Scientist: The target is a ribonuclease P protein component from a Patescibacteria bacterium, and the binder is a nanobody, numbered sequentially along its chain.

Target: MLKKINIIRLKKEFEEIRTRGEIHQSPIFGLVTLDIRSEGESRFGFVISKKISKKAVVRNKIRRLLAESVRVNLKNIKKGYLVLFLVKKEIIGMKFGEVETEVKRMFERMGIKKQEKRLGVEG

Starting nanobody: QVQLVESGGGLVQVGGSLRLSCVVSGSISNFLSMGWYRQAPGKRREMVADIMAGFFENYAGSVKGRFTISRDNAKKTSYLQMNNVKPEDTGVYYCRLDYRRPYWGQGTQVTVSS

Modelled complex:
């Protein structure tokens, strides 16, 4: 489970990202990102419309897949970002590995992935 | 440089229909959201409908099933189709565009006669 500190919760956070965020498209979701220029933890939101599925169990499953994809990659993500996932119906039926692969690809393209350091360069 | 011009407002009977248009001018090609807000006299401006990221539609609960937002990218135009209008839909309707900051149109009056 993604920790509470990494979840967008405040109304002002949602308003800020909806107004100032930068959109990046993937076949299975749109990703809105905003650098709030803070040393705090990055925060994530997952918006899944009832148009995707009227069944809450299906929407919650999708939310958990995306949240887990973020959680397992959290150490490689820069701090100080707000990130909002706007889910597309094409995600329905996808497996965790497929979802995680696309999340990682998008994080790299958006520049919120930490730069890798080569082993021994600093040590 | 970015200007939003609303049109299509006017008088409409309860239960009737009206279509609002918003034309975007200026050099802008990658905007976050485009949508409609409204303000009745003595009330706060409220969201009616928007399209975020070019595909994600949101509606206020009071208009779900009655209003439909759409856009024509070639004409740089957003439409709000208002069906089965009610007296509480009366107000000034503003087009909003989010591109690093909000941009607002001048508004168009919609009056629902009982």
């Amino acid at each position: 489970m993604l920790k509470k500190i990494n979840i967008i919760r405040l109304k002002k956070e949602f308003e800020e990202i909806r107004t100032r965020g930068e959109i990046h498209q993937s076949p299975i979701f749109g990703l809105v990102t905003l650098d709030i220029r803070s040393e705090g933890e990055s925060r994530f939101g997952f918006v899944i419309s009832k148009k995707i599925s009227k069944k809450a169990v299906v929407r919650n499953k999708i939310r958990r897949l995306l949240a887990e994809s973020v959680r397992v990659n959290l150490k490689n993500i820069k701090k100080g970002y707000l990130v909002l996932f706007l889910v597309k119906k094409e995600i329905i039926g996808m497996k965790f590995g497929e979802v995680e692969t696309e999340v990682k690809r998008m994080f790299e393209r958006m520049g919120i992935k930490k730069q890798e350091k080569r082993l021994g360069v600093e040590g | 440089q970015v200007q939003l011009v609303e049109s299509g407002g006017g008088l409409v009977q309860v239960g009737g229909s009206l279509r609002l248009s918003c034309v975007v001018s200026g050099s802008i090609s990658n905007f976050l959201s485009m949508g409609w807000y409204r303000q009745a006299p003595g009330k706060r401006r409220e969201m009616v409908a928007d399209i975020m990221a070019g595909f994600f539609e949101n509606y206020a609960g009071s208009v779900k099933g009655r209003f439909t937002i759409s856009r024509d990218n070639a004409k740089k135009t957003s439409y709000l189709q208002m069906n089965n209008v009610k007296p509480e839909d009366t107000g000034v309707y503003y087009c909003r565009l989010d591109y690093r900051r909000p941009y607002w149109g001048q508004g168009t009056q919609v009056t629902v006669s009982s």

Where does it sit?

Colleague: Against a helix carrying the target's Glu15, Arg18 and Thr19, and neighbouring strands carrying Ile23, Gln25, Val47 and Leu86. Every structure and binding effect we discuss is computed, not measured. Swaps are always in the binder, and each variant is compared with the best design so far, the reference.

Scientist: Take F31V, M52L and D98G. In CDR1, Phe31 grazes the target's Ile23; in CDR2, Met52 rests on Arg18 and Leu86; in CDR3, Asp98 lies against Thr19. Are the swaps tolerated without loss of affinity?

Colleague: No, predicted affinity drops. The variant has no reliable placement, so blame is hard to assign, though branched leucine may fit less well than flexible methionine.

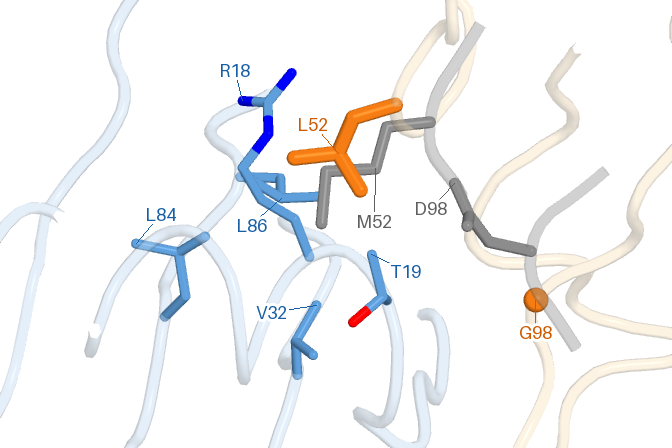
M52L and D98G near the target's Arg18, Thr19 and Leu86, with old side chains gray, new ones orange and target residues blue. Only one of the repeated predictions is pictured each time, with dashes for its possible hydrogen bonds; only those that persist from model to model count as bonds in the text.

Scientist: The binder's Glu57 forms a salt bridge with the target's Lys51, and Tyr99 brushes Thr19. What's the likely effect of E57S with Y99G?

Colleague: Likely a large loss in binding, with no dependable pose. Serine cannot supply the charge pairing, and glycine may loosen CDR3.

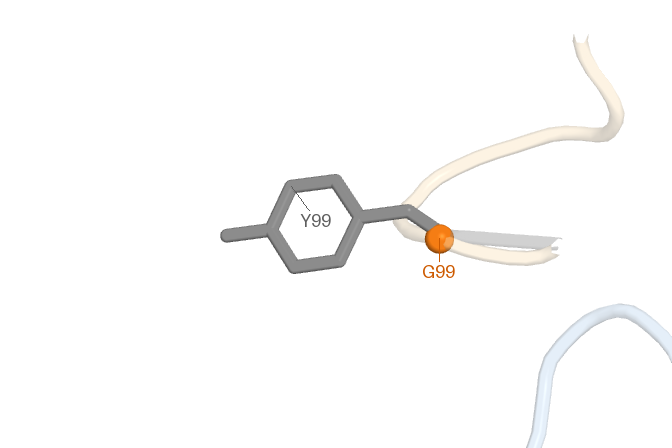
Y99G laid onto the earlier design's pose, with no target residue close enough to draw.

Scientist: What do S33R and F55L do to binding? Ser33 just reaches the target's Arg18, while Phe55 sits against Gly30, Leu86 and Lys88.

Colleague: They sharply weaken predicted binding and leave the pose uncertain. The new arginine could repel the target's Arg18, and leucine offers less surface than an aromatic ring.

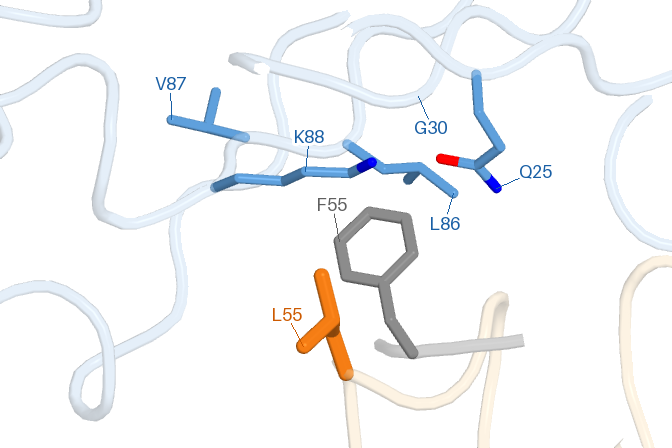
F55L beside the target's Gly30, Leu86 and Lys88.

Scientist: Asn58 has no lasting contact, and Asp98 leans on the target's Thr19. Say whether N58D with D98Y hurts or helps.

Colleague: It hurts badly in the prediction. Tyrosine may be too bulky beside the helix, but without a trustworthy pose that is a guess.

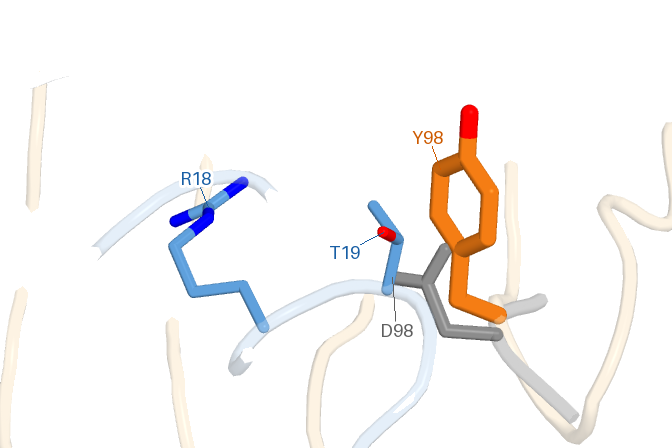
D98Y beside the target's Arg18 and Thr19.

Scientist: Ala53 touches the target's Ile23 and hydrogen-bonds through its backbone to Gln25; Arg101 skims Thr19. Is the A53W, R101H variant predicted to strengthen or weaken binding?

Colleague: Predicted to weaken it greatly, and no clear pose emerges. Where the backbone lies this close to the target, tryptophan probably lacks room.

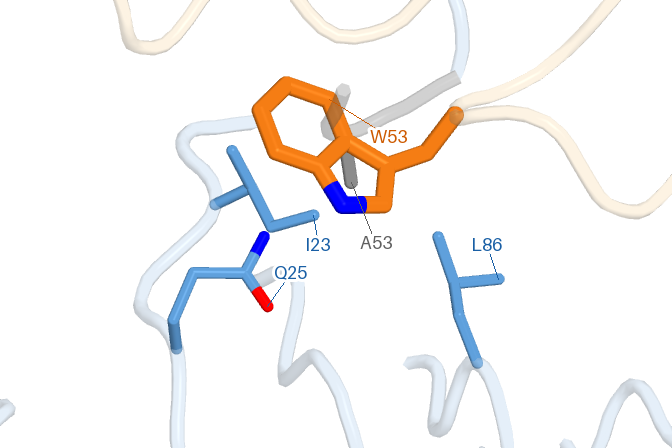
A53W near the target's Ile23, Gln25 and Leu86.

Scientist: The binder's Leu32 nestles against the target's Arg18, Gly21 and Val32, and Arg100 grazes Thr19 and Arg20. Are L32V and R100G expected to increase affinity?

Colleague: Yes, an increase is expected, and this becomes the reference. Valine keeps the same partners, while Gly100 makes a backbone-to-backbone hydrogen bond with the target's Thr19. Removing a positive charge near an arginine-rich helix may let the loop approach, though either swap could be responsible.

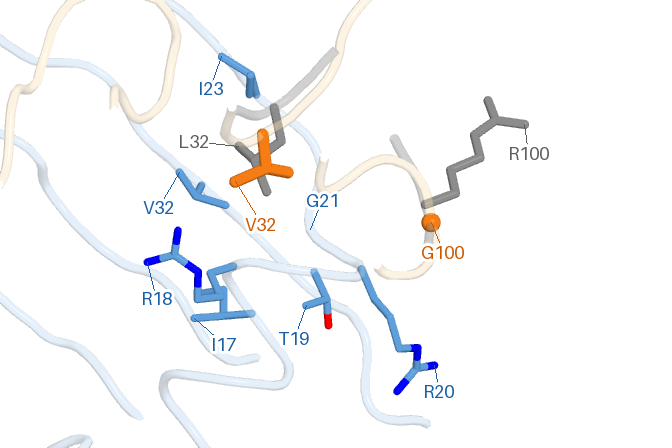
L32V and R100G near the target's Arg18, Thr19, Arg20, Gly21 and Val32.

Scientist: Gly100 now has that backbone bond, and Pro102 lightly touches the target's Thr19. Are G100D and P102G tolerated?

Colleague: No, much of the predicted affinity is lost. Asp100 keeps the bond, but Gly102 makes no stable contact. The binder's Arg96 loses its salt bridge to the target's Glu15, and Ala53 comes off Ile23. Proline may have been bracing CDR3.

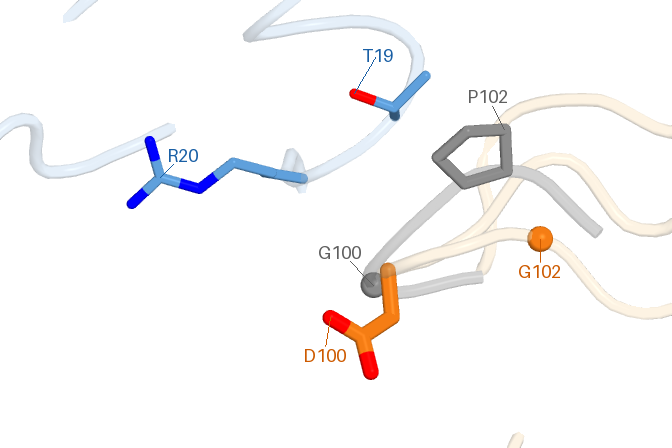
G100D and P102G near the target's Thr19 and Arg20.

Scientist: What's the likely effect of F55L, F56L and Y99F? Phe55 covers the target's Gly30, Leu86 and Lys88, Phe56 covers Val47, Ser49 and Leu86, and Tyr99 brushes Thr19.

Colleague: Likely a large loss. Leu55 keeps only the target's Leu86, and Leu56 only Val47. Phe99 reaches Glu22 and the binder's Asn30 gains a backbone bond to Ile23, but Ala53 loses its hold on Ile23 and Gln25, and Arg96 its salt bridge. Shrinking both rings may unseat CDR2.

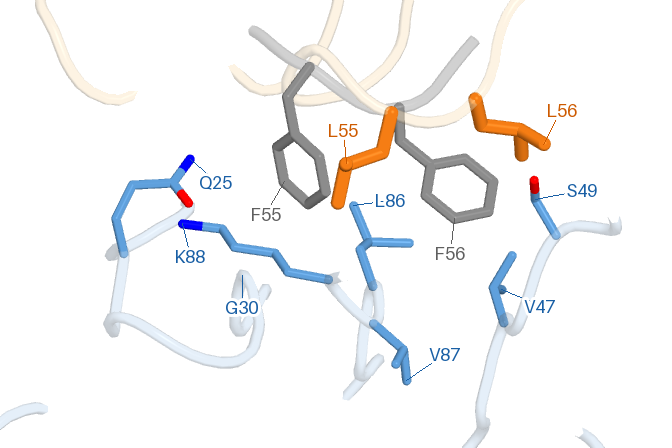
F55L and F56L near the target's Val47, Ser49, Leu86 and Lys88.

Scientist: The binder's Val32 sits on the target's Arg18, Gly21 and Val32, and Arg101 barely meets Thr19. What do V32S and R101N do to binding?

Colleague: They weaken it greatly in the model, which finds no convincing pose. Small, polar serine probably serves this nonpolar contact poorly.

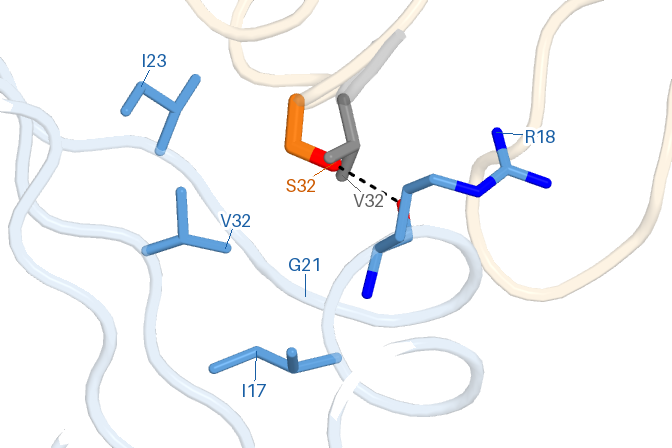
V32S beside the target's Arg18, Gly21 and Val32.

Scientist: Say whether V32Y, S33W and F56I hurt or help. The binder's Val32 has those same partners, Ser33 now hydrogen-bonds to the target's Arg18, and Phe56 lies on Val47, Ser49 and Leu86.

Colleague: They are predicted to hurt severely. Tyr32 bonds to the backbone of the target's Ile17 and Arg18 and packs widely, Trp33 lies on Arg18, and Ile56 retains Val47 and Leu86. However, the binder's Asp50 loses its salt bridge to Arg18, and Ala53 leaves Ile23 and Gln25. The added bulk seems to win local contacts by displacing others.

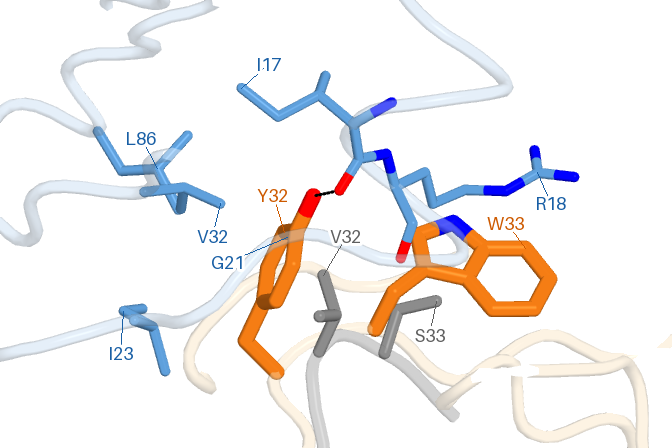
V32Y and S33W near the target's Ile17, Arg18, Ile23 and Leu86.

Scientist: In the reference, Ser33 bonds to the target's Arg18, while Asp98 forms a salt bridge with it and touches Thr19. Is the S33Y, D98S variant predicted to strengthen or weaken binding?

Colleague: Predicted to weaken it greatly, with the placement unresolved. This again suggests position 33 has little room, though it never changes alone.

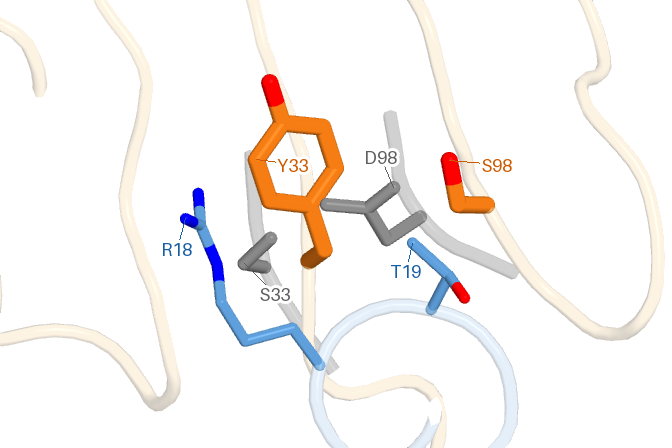
S33Y and D98S beside the target's Arg18 and Thr19.

Scientist: Are F31P, A53G and Y99S expected to increase affinity? Phe31 skims the target's Ile23, Ala53 touches Ile23 and bonds to Gln25, and Tyr99 skims Thr19.

Colleague: Yes, an increase is expected, making this the reference. Pro31 and Ser99 stay peripheral, and Gly53 keeps the Gln25 bond. The binder's Arg96 and the backbone of Arg101 gain hydrogen bonds to the target's Thr19, although Arg96 gives up Glu15, Phe55 leaves Gly30 and Phe56 leaves Leu86. Trimming side chains may let the loops settle against the helix.

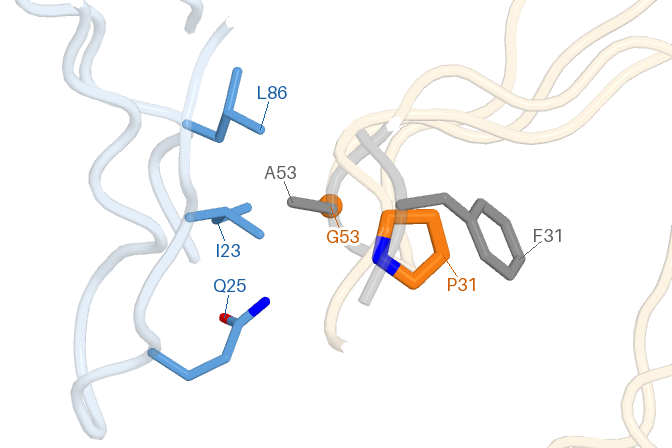
A53G and F31P near the target's Ile23, Gln25 and Leu86.

Scientist: Asp98 still pairs with the target's Arg18 and touches Thr19, and Gly100 bonds to Thr19. Are D98N and G100N tolerated?

Colleague: No, predicted affinity falls. Asn98 touches both residues without the salt bridge, and Asn100 only grazes the stretch from Thr19 to Glu22. The binder's Ser33 loses its bond to Arg18, though Arg96 regains Glu15. Position 100 may suit glycine's freer backbone.

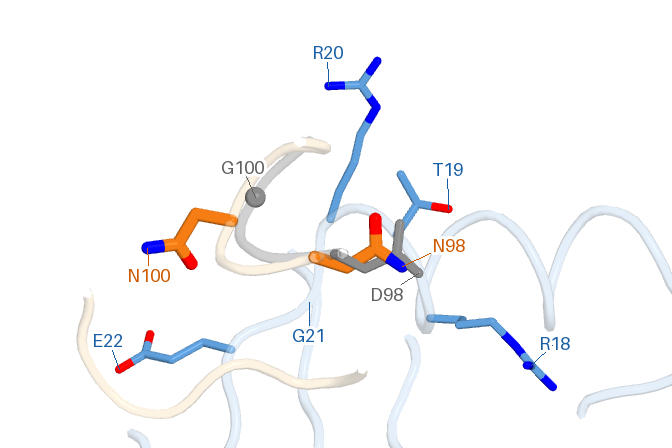
D98N and G100N along the target's Arg18 to Glu22.

Scientist: Arg96 hydrogen-bonds to the target's Thr19, and Asp98 contacts Arg18 and Thr19. What's the likely effect of R96K with D98S?

Colleague: Likely a loss. Lys96 bonds to both Glu15 and Thr19, the binder's Tyr37 also reaches Glu15, and Ser98 touches only Thr19. But Gly100 and Arg101 lose their backbone bonds to Thr19, and Ser33 its bond to Arg18, which may outweigh the gains.

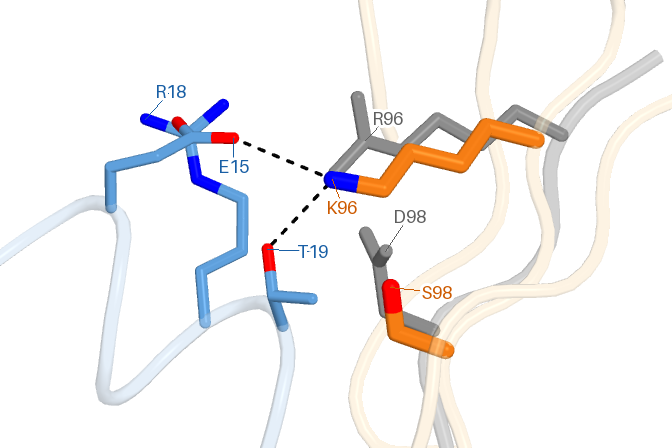
R96K and D98S near the target's Glu15, Arg18 and Thr19.

Scientist: What do D50T and F56N do to binding? Asp50 has a salt bridge to the target's Arg18, and Phe56 rests on Val47 and Ser49.

Colleague: Nothing notable; predicted binding holds steady, and the reference stays. Thr50 makes no lasting contact, Asn56 only brushes its partners, and Ser33 trades its Arg18 bond for packing. Apparently neither old side chain is essential here, unless opposing effects cancel.

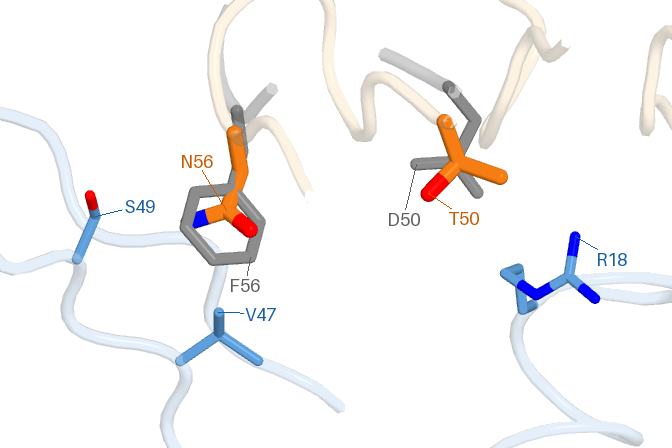
D50T and F56N near the target's Arg18, Val47 and Ser49.

Scientist: Gly53 bonds to the target's Gln25, and Phe55 lies across Leu86, Val87 and Lys88. Say whether G53A with F55A hurts or helps.

Colleague: It hurts greatly in the prediction. Ala53 loses the bond and only skims the strands, while Ala55 merely grazes the target's Lys51. Since earlier references accommodate alanine at 53, the missing ring is the stronger suspect.

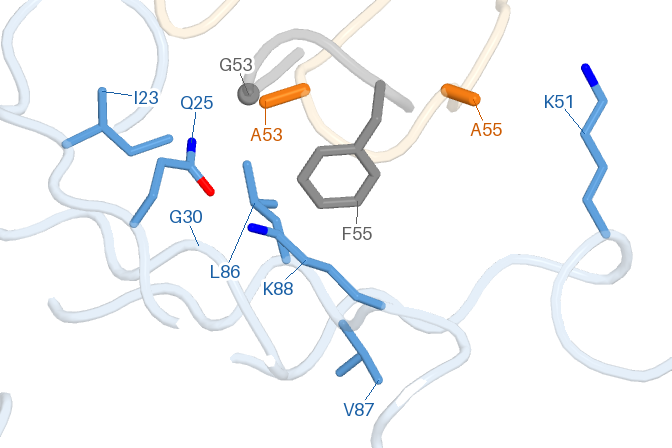
G53A and F55A near the target's Gln25, Lys51, Leu86 and Lys88.

Scientist: Phe56 contacts the target's Val47 and Ser49, and Asp98 pairs with Arg18 and touches Thr19. Is the F56V, D98A variant predicted to strengthen or weaken binding?

Colleague: Predicted to strengthen it, so both swaps are kept. Val56 holds the target's Val47, and Ala98 holds Thr19. Gly100 loses its backbone bond, but the binder's framework Tyr37 bonds to Arg18, Arg96 regains Glu15, and the binder's Val32 reaches Glu22. These gains may offset the lost charge pair, though neither swap can be credited alone.

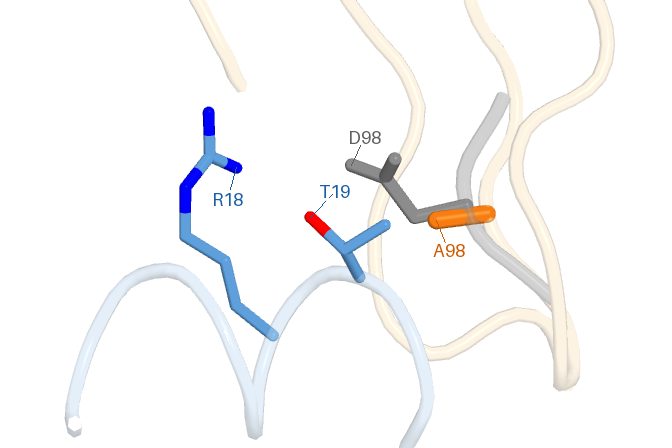
D98A beside the target's Arg18 and Thr19.

Scientist: Which design is best overall?

Colleague: That last one, carrying F31P, L32V, A53G, F56V, D98A, Y99S and R100G. It is predicted to bind far better than the start, with a confidently modelled interface.

Final nanobody: QVQLVESGGGLVQVGGSLRLSCVVSGSISNPVSMGWYRQAPGKRREMVADIMGGFVENYAGSVKGRFTISRDNAKKTSYLQMNNVKPEDTGVYYCRLASGRPYWGQGTQVTVSS

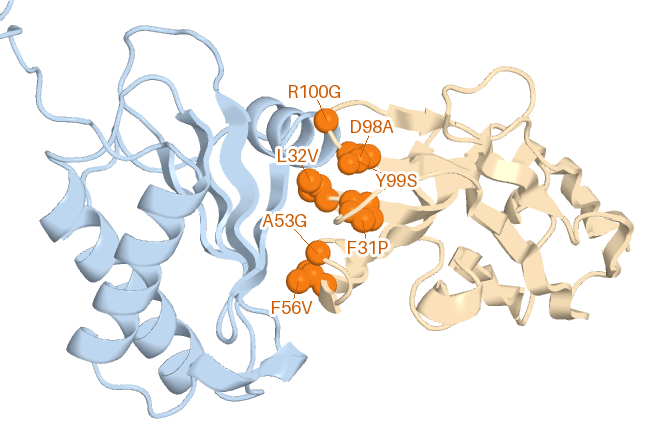
The final complex, with the target pale blue, the binder pale orange and side chains changed from the start as orange spheres.

Scientist: So what does this target want from a binder?

Colleague: The predictions favor surrounding the target's Arg18 with the binder's small Ser33, polar Tyr37, nonpolar Val32 and Met52, and acidic Asp50, although that acid appears replaceable. The binder's Arg96 and Glu57 complement the target's Glu15 and Lys51. On the strands, they favor an aromatic ring at binder position 55 over Leu86 to Lys88, and glycine at 53 with its backbone bonded to Gln25, while valine suffices at 56. Near the target's Thr19, they favor a compact CDR3 with Ala98, Gly100 and Pro102.

Avoid bulk at binder positions 32, 33 and 53, serine at 32, and shrinking Phe55. Every swap comes with others, so these preferences are inferences.